# Reading a Minibinder Interface, One Side Chain at a Time

The starting design was a helical minibinder of 83 residues, modelled with its third helix lying against a bacterial XRE family transcriptional regulator.

Target sequence: MYPTPMTFDVARAGRALAQVSARTLATAAGLEKEQLRRFEKGLADLRVDERLRLEKALLKYGVGLVPEDEFGGAGVRRIFSAEKSRRIKAMENEGGPAYEDDI

Starting binder sequence: SKEQDRLLARIRKGDKQAEKEADKVIKGYERQIRRMERELARLRSQPKTKKNKRQISDLERDLWVVRFDKIAFIYYKLDAIAN

Computed backbone of the complex, before any changes:
Amino acid sequence: MYPTPMTFDVARAGRALAQVSARTLATAAGLEKEQLRRFEKGLADLRVDERLRLEKALLKYGVGLVPEDEFGGAGVRRIFSAEKSRRIKAMENEGGPAYEDDI
Amino acid sequence: SKEQDRLLARIRKGDKQAEKEADKVIKGYERQIRRMERELARLRSQPKTKKNKRQISDLERDLWVVRFDKIAFIYYKLDAIAN
């Protein structure tokens, strides 16, 4: 069974988990900000290549797509702990390495 | 990658050999994922030193990326076949 492309509501949940602005996420995905906002509201579609770029951008910010299985529908999850996600976002803002592993 | 883009272009033209080559690309991803999963299991069985924790974290991130790359290529292959 092939994974289903990320739907608009899962994408909206993903950006919320990533804790990034629509502008930041759209830039990382090579999308226009308003294009992303309309998709997240269910008001416009994205092409398959655009949805895949959005998924990759979410992964950059530590959010991965969880496919539907026999126990539940598709969703998103953090792939790093909340603490590590904050360190990764701080590193990108400051340009430094992840501090979790530095002493 | 550029090589994958060229392969997909051939598939859009109906090249059945290109479809077989794309299947080999997918199998390559699957082999890489299995190798990475075995290494992750090995690292998780070791004492949790600073180095070990860093290696686990890096490998977990890389594994998510490779799994995504496989899924993305599968979608591009299916899109190329349909269009």
């Amino acid at each position: 069974m092939y994974p289903t492309p990320m739907t608009f509501d899962v994408a909206r949940a993903g950006r919320a988990l990533a804790q990034v602005s629509a502008r930041t996420l759209a830039t990382a995905a090579g999308l226009e900000k308003e294009q992303l906002r309309r998709f997240e509201k269910g008001l416009a579609d994205l092409r398959v290549d655009e949805r895949l770029r959005l998924e990759k951008a979410l992964l950059k910010y530590g959010v991965g797509l969880v496919p539907e299985d026999e126990f539940g529908g598709a969703g998103v999850r953090r792939i790093f702990s909340a603490e590590k996600s904050r360190r990764i976002k701080a590193m990108e803002n400051e340009g430094g390495p992840a501090y979790e592993d530095d002493i | 990658s550029k090589e994958q883009d060229r392969l997909l272009a051939r598939i859009r033209k109906g090249d059945k050999q290109a479809e077989k080559e794309a299947d080999k690309v997918i199998k390559g991803y699957e082999r890489q994922i299995r190798r990475m999963e075995r290494e992750l299991a090995r690292l998780r069985s070791q004492p949790k030193t600073k180095k070990n924790k860093r290696q686990i974290s890096d490998l977990e991130r890389d594994l998510w990326v490779v799994r995504f790359d496989k899924i993305a290529f599968i979608y591009y292959k299916l899109d190329a076949i349909a269009n």

At the middle of the interface, the binder's Trp64 and Phe68 covered a patch around the target's Leu59. To one side, binder residues Ser57 and Arg61 faced the region of target Phe80 and Lys84. To the other, binder residues Tyr75 and Tyr76 met target Leu52, near the target's N-terminal loop.

Every structure and effect on binding described here came from computation rather than experiment. Each variant made one change to the best design so far, called the template, and was compared with it.

## 1. p.Tyr76Phe

The binder's Tyr76 rested against Asp49 and Leu52 on a target helix, and phenylalanine removed only its hydroxyl group. The variant underperformed in silico, so the starting design remained the template. The altered binder could not be placed reliably on the target, which left no contacts to explain the result.

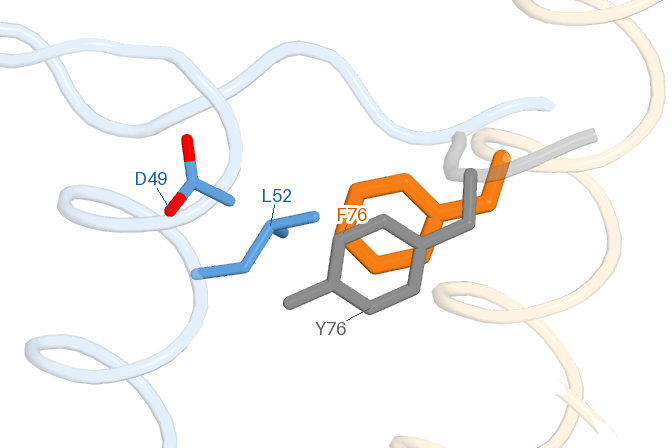
The p.Tyr76Phe change, with the old side chain in gray, the new one in orange, and target residues Asp49 and Leu52 in blue. Only one of the repeated predictions is pictured each time, with dashes for its possible hydrogen bonds; the description keeps to bonds found in a majority of the models.

## 2. p.Arg61Tyr

Tyrosine replaced the binder's Arg61, which lay against target Phe80 with its positive charge close to that of target Lys84. This variant was predicted to bind far more tightly and became the template.

Tyr61 packed against target Ile79 and Phe80 and formed a hydrogen bond to the backbone of target Leu59. Elsewhere, binder Asp58 gained a salt bridge to target Lys84 and binder Tyr75 reached target Tyr2, while binder Ala72 lost touch with target Leu52. Relief of charge repulsion and a ring suited to nonpolar neighbors probably both helped, though their shares could not be separated.

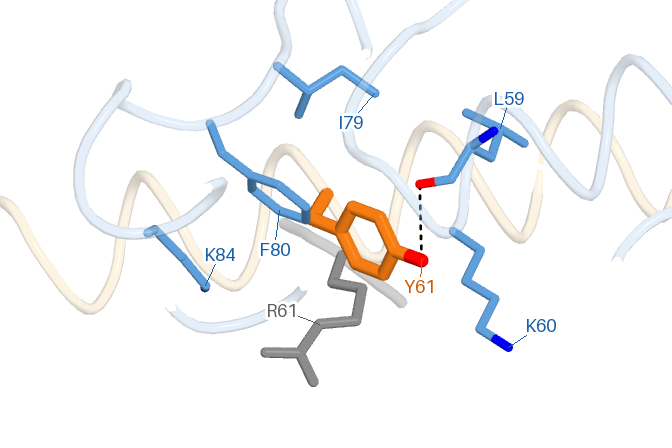
The p.Arg61Tyr change among target residues Leu59, Lys60, Ile79, Phe80 and Lys84.

## 3. p.Ile71Asn

The binder's Ile71, which touched Pro3 in the target's N-terminal loop, became asparagine, similar in size but polar. The result was expected to be a stronger binder, and the change was carried forward. Asn71 only grazed the proline, so the contacts offered no clear reason for the gain. A hydrophobic side chain seemed unnecessary here.

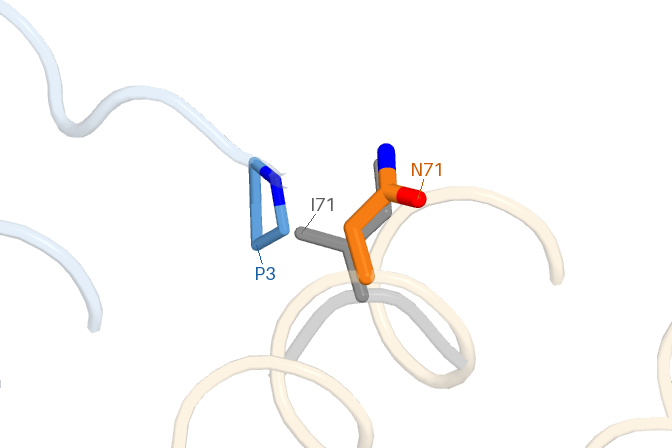
The p.Ile71Asn change beside target Pro3.

## 4. p.Tyr75Ile

In the template, binder Tyr75 lay against target Pro3, Val48 and Leu52. Exchanging its ring for the compact, branched side chain of isoleucine gave a variant that outperformed in silico by a wide margin and took over as the template.

Ile75 kept target Pro3 and Leu52, gave up Val48, and added Thr4 and Pro5 in the target's loop. Binder Ser57 also regained a hydrogen bond to target Lys84, and binder Ala72 again met target Leu52. Isoleucine may have fitted better between loop and helix, letting the whole binder helix settle.

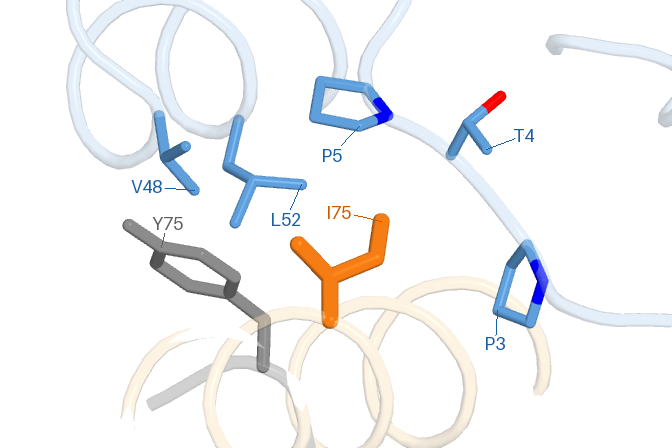
The p.Tyr75Ile change with target Pro3, Thr4, Pro5, Val48 and Leu52.

## 5. p.Ser57Asn

Binder Ser57, hydrogen-bonded to target Lys84, was changed to the longer but still polar asparagine. Predicted binding stayed about the same, and the template kept serine. Asn57 made only glancing contact with target Phe80 and Lys84. The hydrogen bond was apparently worth little, as often happens at an interface's edge, where water competes for polar groups.

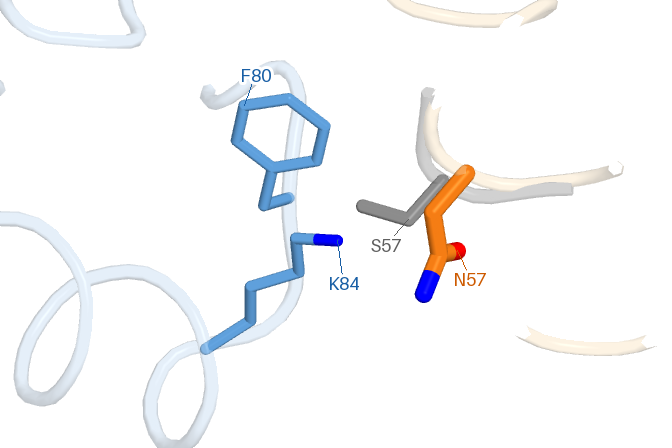
The p.Ser57Asn change near target Phe80 and Lys84.

## 6. p.Phe68Asp

The ring of binder Phe68 lay along a target helix, touching Leu52, Glu55, Lys56 and Leu59. With a small, negatively charged aspartate in its place, the design was predicted to bind more weakly and was set aside.

Asp68 still touched target Leu59 and formed a salt bridge with target Lys56, but it also sat near the negative charge of target Glu55. The new ion pair probably could not make up for that repulsion and the lost nonpolar packing.

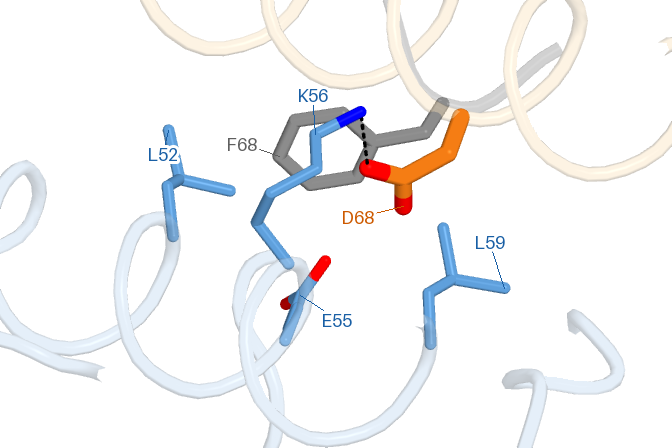
The p.Phe68Asp change with target Leu52, Glu55, Lys56 and Leu59.

## 7. p.Trp64Ile

Binder Trp64 spanned target Leu59, Gly64, Arg77 and Ile79, reaching across helix, strand and loop. Isoleucine kept the position hydrophobic while making it smaller. The variant was expected to be a much weaker binder, so tryptophan stayed.

Ile64 reached only target Leu59 and Ile79. Binder Ser57 also lost its hydrogen bond to target Lys84, and binder Asn71 and Ile74 came away from target Pro3. The broad indole ring appeared to help seat the entire helix.

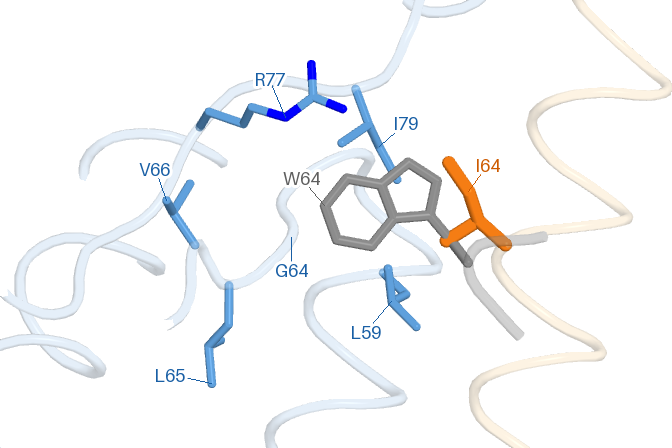
The p.Trp64Ile change among target Leu59, Gly64, Leu65, Val66, Arg77 and Ile79.

## 8. p.Ala72Tyr

The methyl group of binder Ala72 touched target Leu52, and tyrosine put a large ring in its place. This design underperformed heavily in silico and was dropped. Tyr72 still met the same leucine but found no new partner. The contacts alone did not account for so large a loss, though crowding where the helices approached each other was plausible.

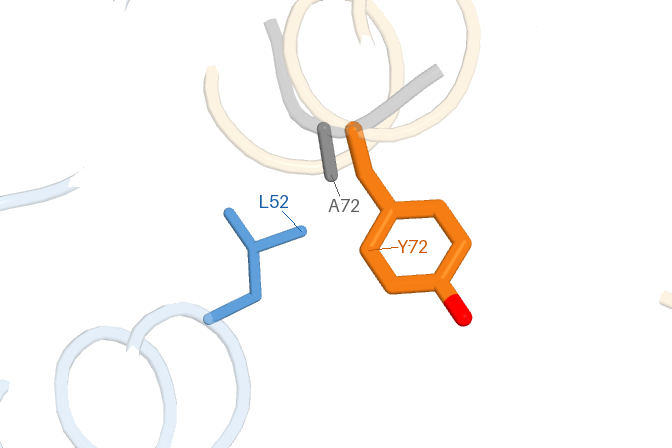
The p.Ala72Tyr change beside target Leu52.

## 9. p.Tyr76Leu

Leucine replaced binder Tyr76, which in this template contacted target Val48, Asp49 and Leu52. The two designs performed about equally in silico, and tyrosine was retained. Leu76 touched only target Leu52, suggesting that the ring and its additional contacts were dispensable. The earlier phenylalanine variant came from a different template, so it was not directly comparable.

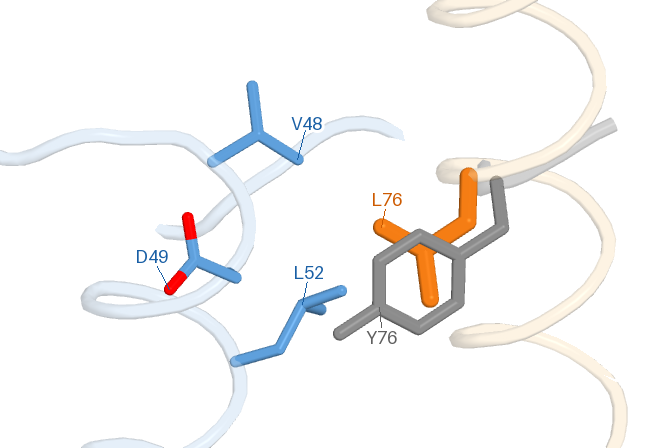
The p.Tyr76Leu change with target Val48, Asp49 and Leu52.

## 10. p.Trp64Tyr

Binder Trp64, in contact with target Leu59, Gly64, Arg77 and Ile79, was exchanged for a smaller aromatic residue, tyrosine. The variant was predicted to bind far worse, and the template stood.

Tyr64 lost target Arg77 but kept the other partners and hydrogen-bonded to the backbone of target Leu65. Along the binder, Val65 picked up target Leu59, Ile74 shifted from target Pro3 to Tyr2, Ile75 lost target Thr4, and Ser57 lost its bond to target Lys84. As with isoleucine, a side chain lacking tryptophan's reach seemed to unsettle distant contacts.

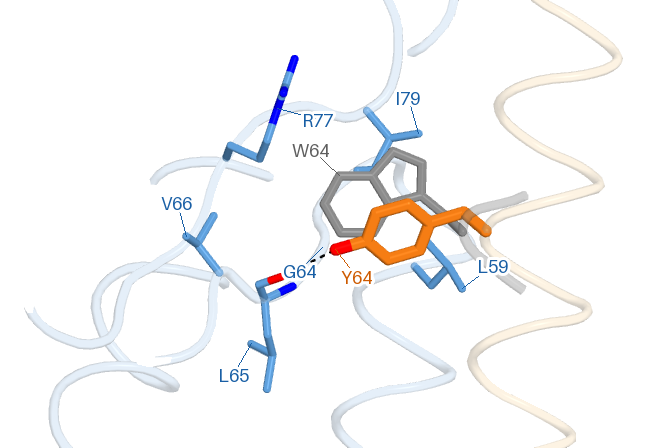
The p.Trp64Tyr change among target Leu59, Gly64, Leu65, Val66, Arg77 and Ile79.

## 11. p.Phe68Glu

Glutamate, one carbon longer than aspartate, replaced binder Phe68 over target Leu52, Glu55, Lys56 and Leu59. Much weaker binding was predicted, and the change was not kept. Glu68 touched target Leu59 and lay close to the like-charged target Glu55, without the salt bridge that aspartate had made. It probably paid similar penalties with less compensation.

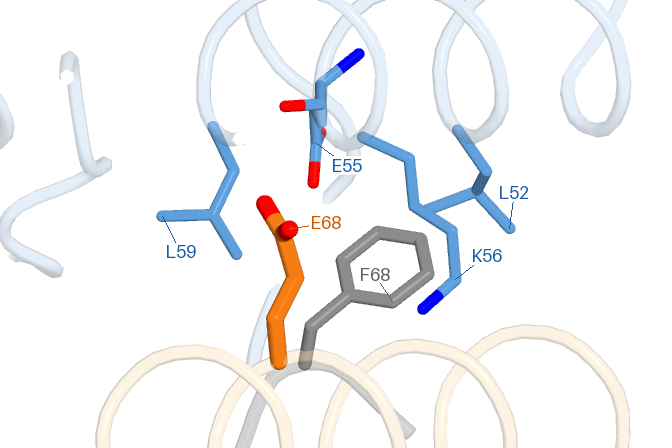
The p.Phe68Glu change with target Leu52, Glu55, Lys56 and Leu59.

## 12. p.Tyr76Val

Binder Tyr76, resting on target Val48, Asp49 and Leu52, was shortened to valine. The variant was expected to bind about as well as the template, which stayed in place. Val76 merely brushed target Val48 and Leu52, another sign that extensive packing from this position mattered little in this template.

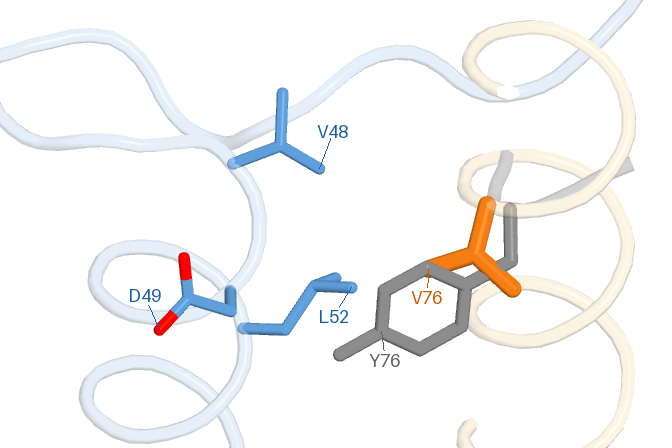
The p.Tyr76Val change near target Val48, Asp49 and Leu52.

## 13. p.Ala72Ile

Isoleucine added branched, nonpolar bulk at binder Ala72, opposite target Leu52. The design was predicted to bind far more weakly, so alanine remained. No dependable bound arrangement emerged, leaving the new contacts unknown. Together with the tyrosine result, this suggested that the position had little room for a large side chain, whether aromatic or aliphatic.

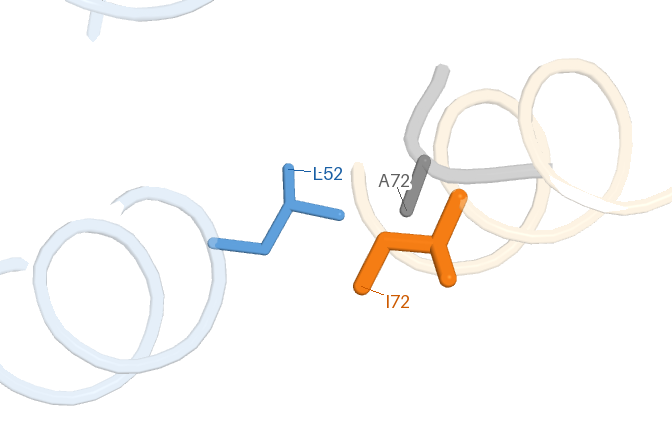
The p.Ala72Ile change beside target Leu52.

## 14. p.Leu78Gln

Near the end of the helix, binder Leu78 leaned on target Tyr2. Changing it to polar glutamine left predicted binding essentially level, and the template was unchanged. Gln78 had no lasting contact with the target, so the leucine's packing at the tip of the target's chain probably contributed little.

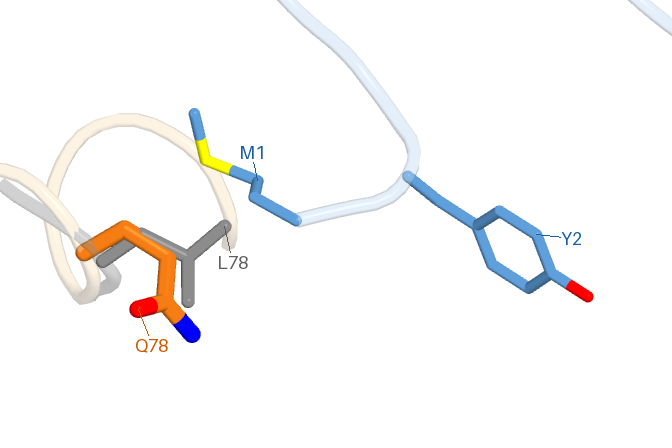
The p.Leu78Gln change near target Met1 and Tyr2.

## 15. p.Phe68Leu

Leucine offered a smaller, uncharged substitute for binder Phe68 against target Leu52, Glu55, Lys56 and Leu59. It underperformed in silico and was not adopted. Leu68 no longer reached target Leu52, although it held the other contacts. Both acidic substitutes had lost that partner too, suggesting that phenylalanine's value lay partly in spanning target Leu52 and Leu59.

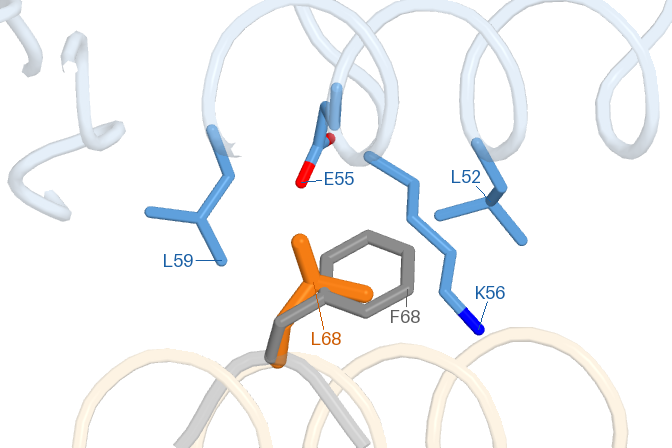
The p.Phe68Leu change with target Leu52, Glu55, Lys56 and Leu59.

## 16. p.Gly28Glu

Gly28, in the binder's second helix, had no consistent contact with the target and was changed to glutamate. The variant roughly matched the template in silico and was not carried forward. Glu28 also stayed clear of the target. Glutamate generally suits helices better than glycine, but any benefit to the fold did not show in predicted binding.

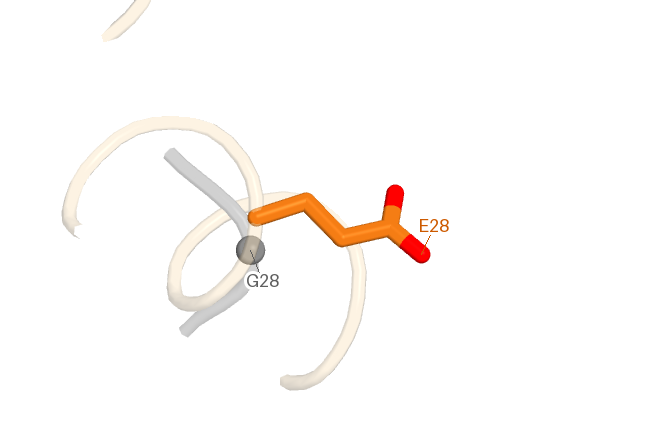
The p.Gly28Glu change, with no target residue close enough to be drawn.

## 17. p.Lys53Arg

Binder Lys53 sat early in the third helix, without a stable partner on the target, and arginine preserved its positive charge. Binding was predicted to be much the same, so lysine stayed. Arg53 found no regular partner either, consistent with a conservative change outside the interface.

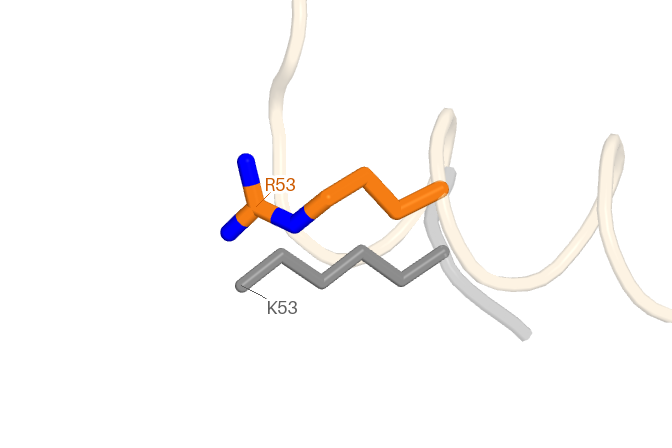
The p.Lys53Arg change, with no target residue near enough to appear.

## 18. p.Ile75Val

Binder Ile75 nestled against target Pro3, Thr4, Pro5 and Leu52. Valine kept its branching but removed one carbon. The result was expected to be a weaker binder, and isoleucine was retained. Val75 held target Pro3 and Leu52 but missed Thr4 and Pro5, as tyrosine had just before its replacement. Close packing along that loop seemed to be isoleucine's advantage.

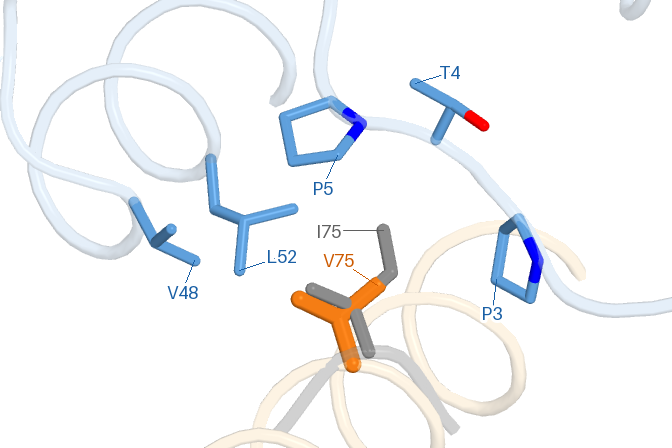
The p.Ile75Val change with target Pro3, Thr4, Pro5, Val48 and Leu52.

## 19. p.Ile74Ser

Binder Ile74, which lay against target Pro3, became a small, polar serine. This variant was predicted to bind worse and did not replace the template. Ser74 only skimmed target Tyr2 and Pro3, so reduced nonpolar contact with the proline was the likely cause.

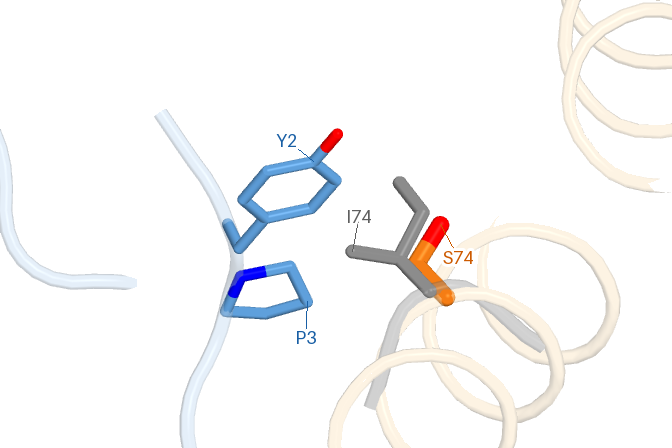
The p.Ile74Ser change beside target Tyr2 and Pro3.

## What the target wanted from a binder

The best design overall was variant 4, which combined p.Arg61Tyr, p.Ile71Asn and p.Tyr75Ile. It was predicted to bind far more tightly than the starting design, and its interface was modelled with confidence.

Final binder sequence: SKEQDRLLARIRKGDKQAEKEADKVIKGYERQIRRMERELARLRSQPKTKKNKRQISDLEYDLWVVRFDKNAFIIYKLDAIAN

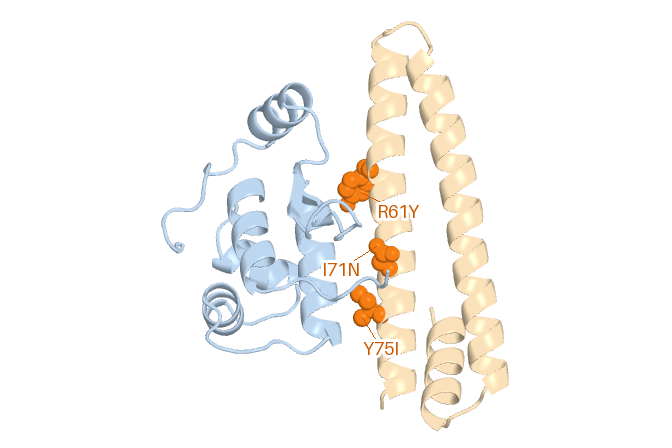
The whole final complex, with the target in pale blue, the binder in pale orange, and the side chains that differ from the start as orange spheres.

The predictions favored a binder helix with an aromatic center: Trp64 reaching from target Leu59 to Arg77 and Ile79, and Phe68 spanning target Leu52 and Leu59. Beside them, binder position 61 did much better with neutral tyrosine, which in the final model lay against target Leu59 and Phe80, than with arginine near target Lys84. The target's N-terminal loop was best served by isoleucines at binder positions 74 and 75, while position 71 preferred asparagine for unclear reasons and position 72 favored the small alanine.

In the final template, binder positions 28, 53, 57, 76 and 78 tolerated the changes tried. The things to avoid, according to the predictions, were bulk at 72, negative charge at 68, and smaller side chains at 64, 68, 74 or 75. At the center of this interface, neither a new hydrogen bond nor a new salt bridge made up for lost packing.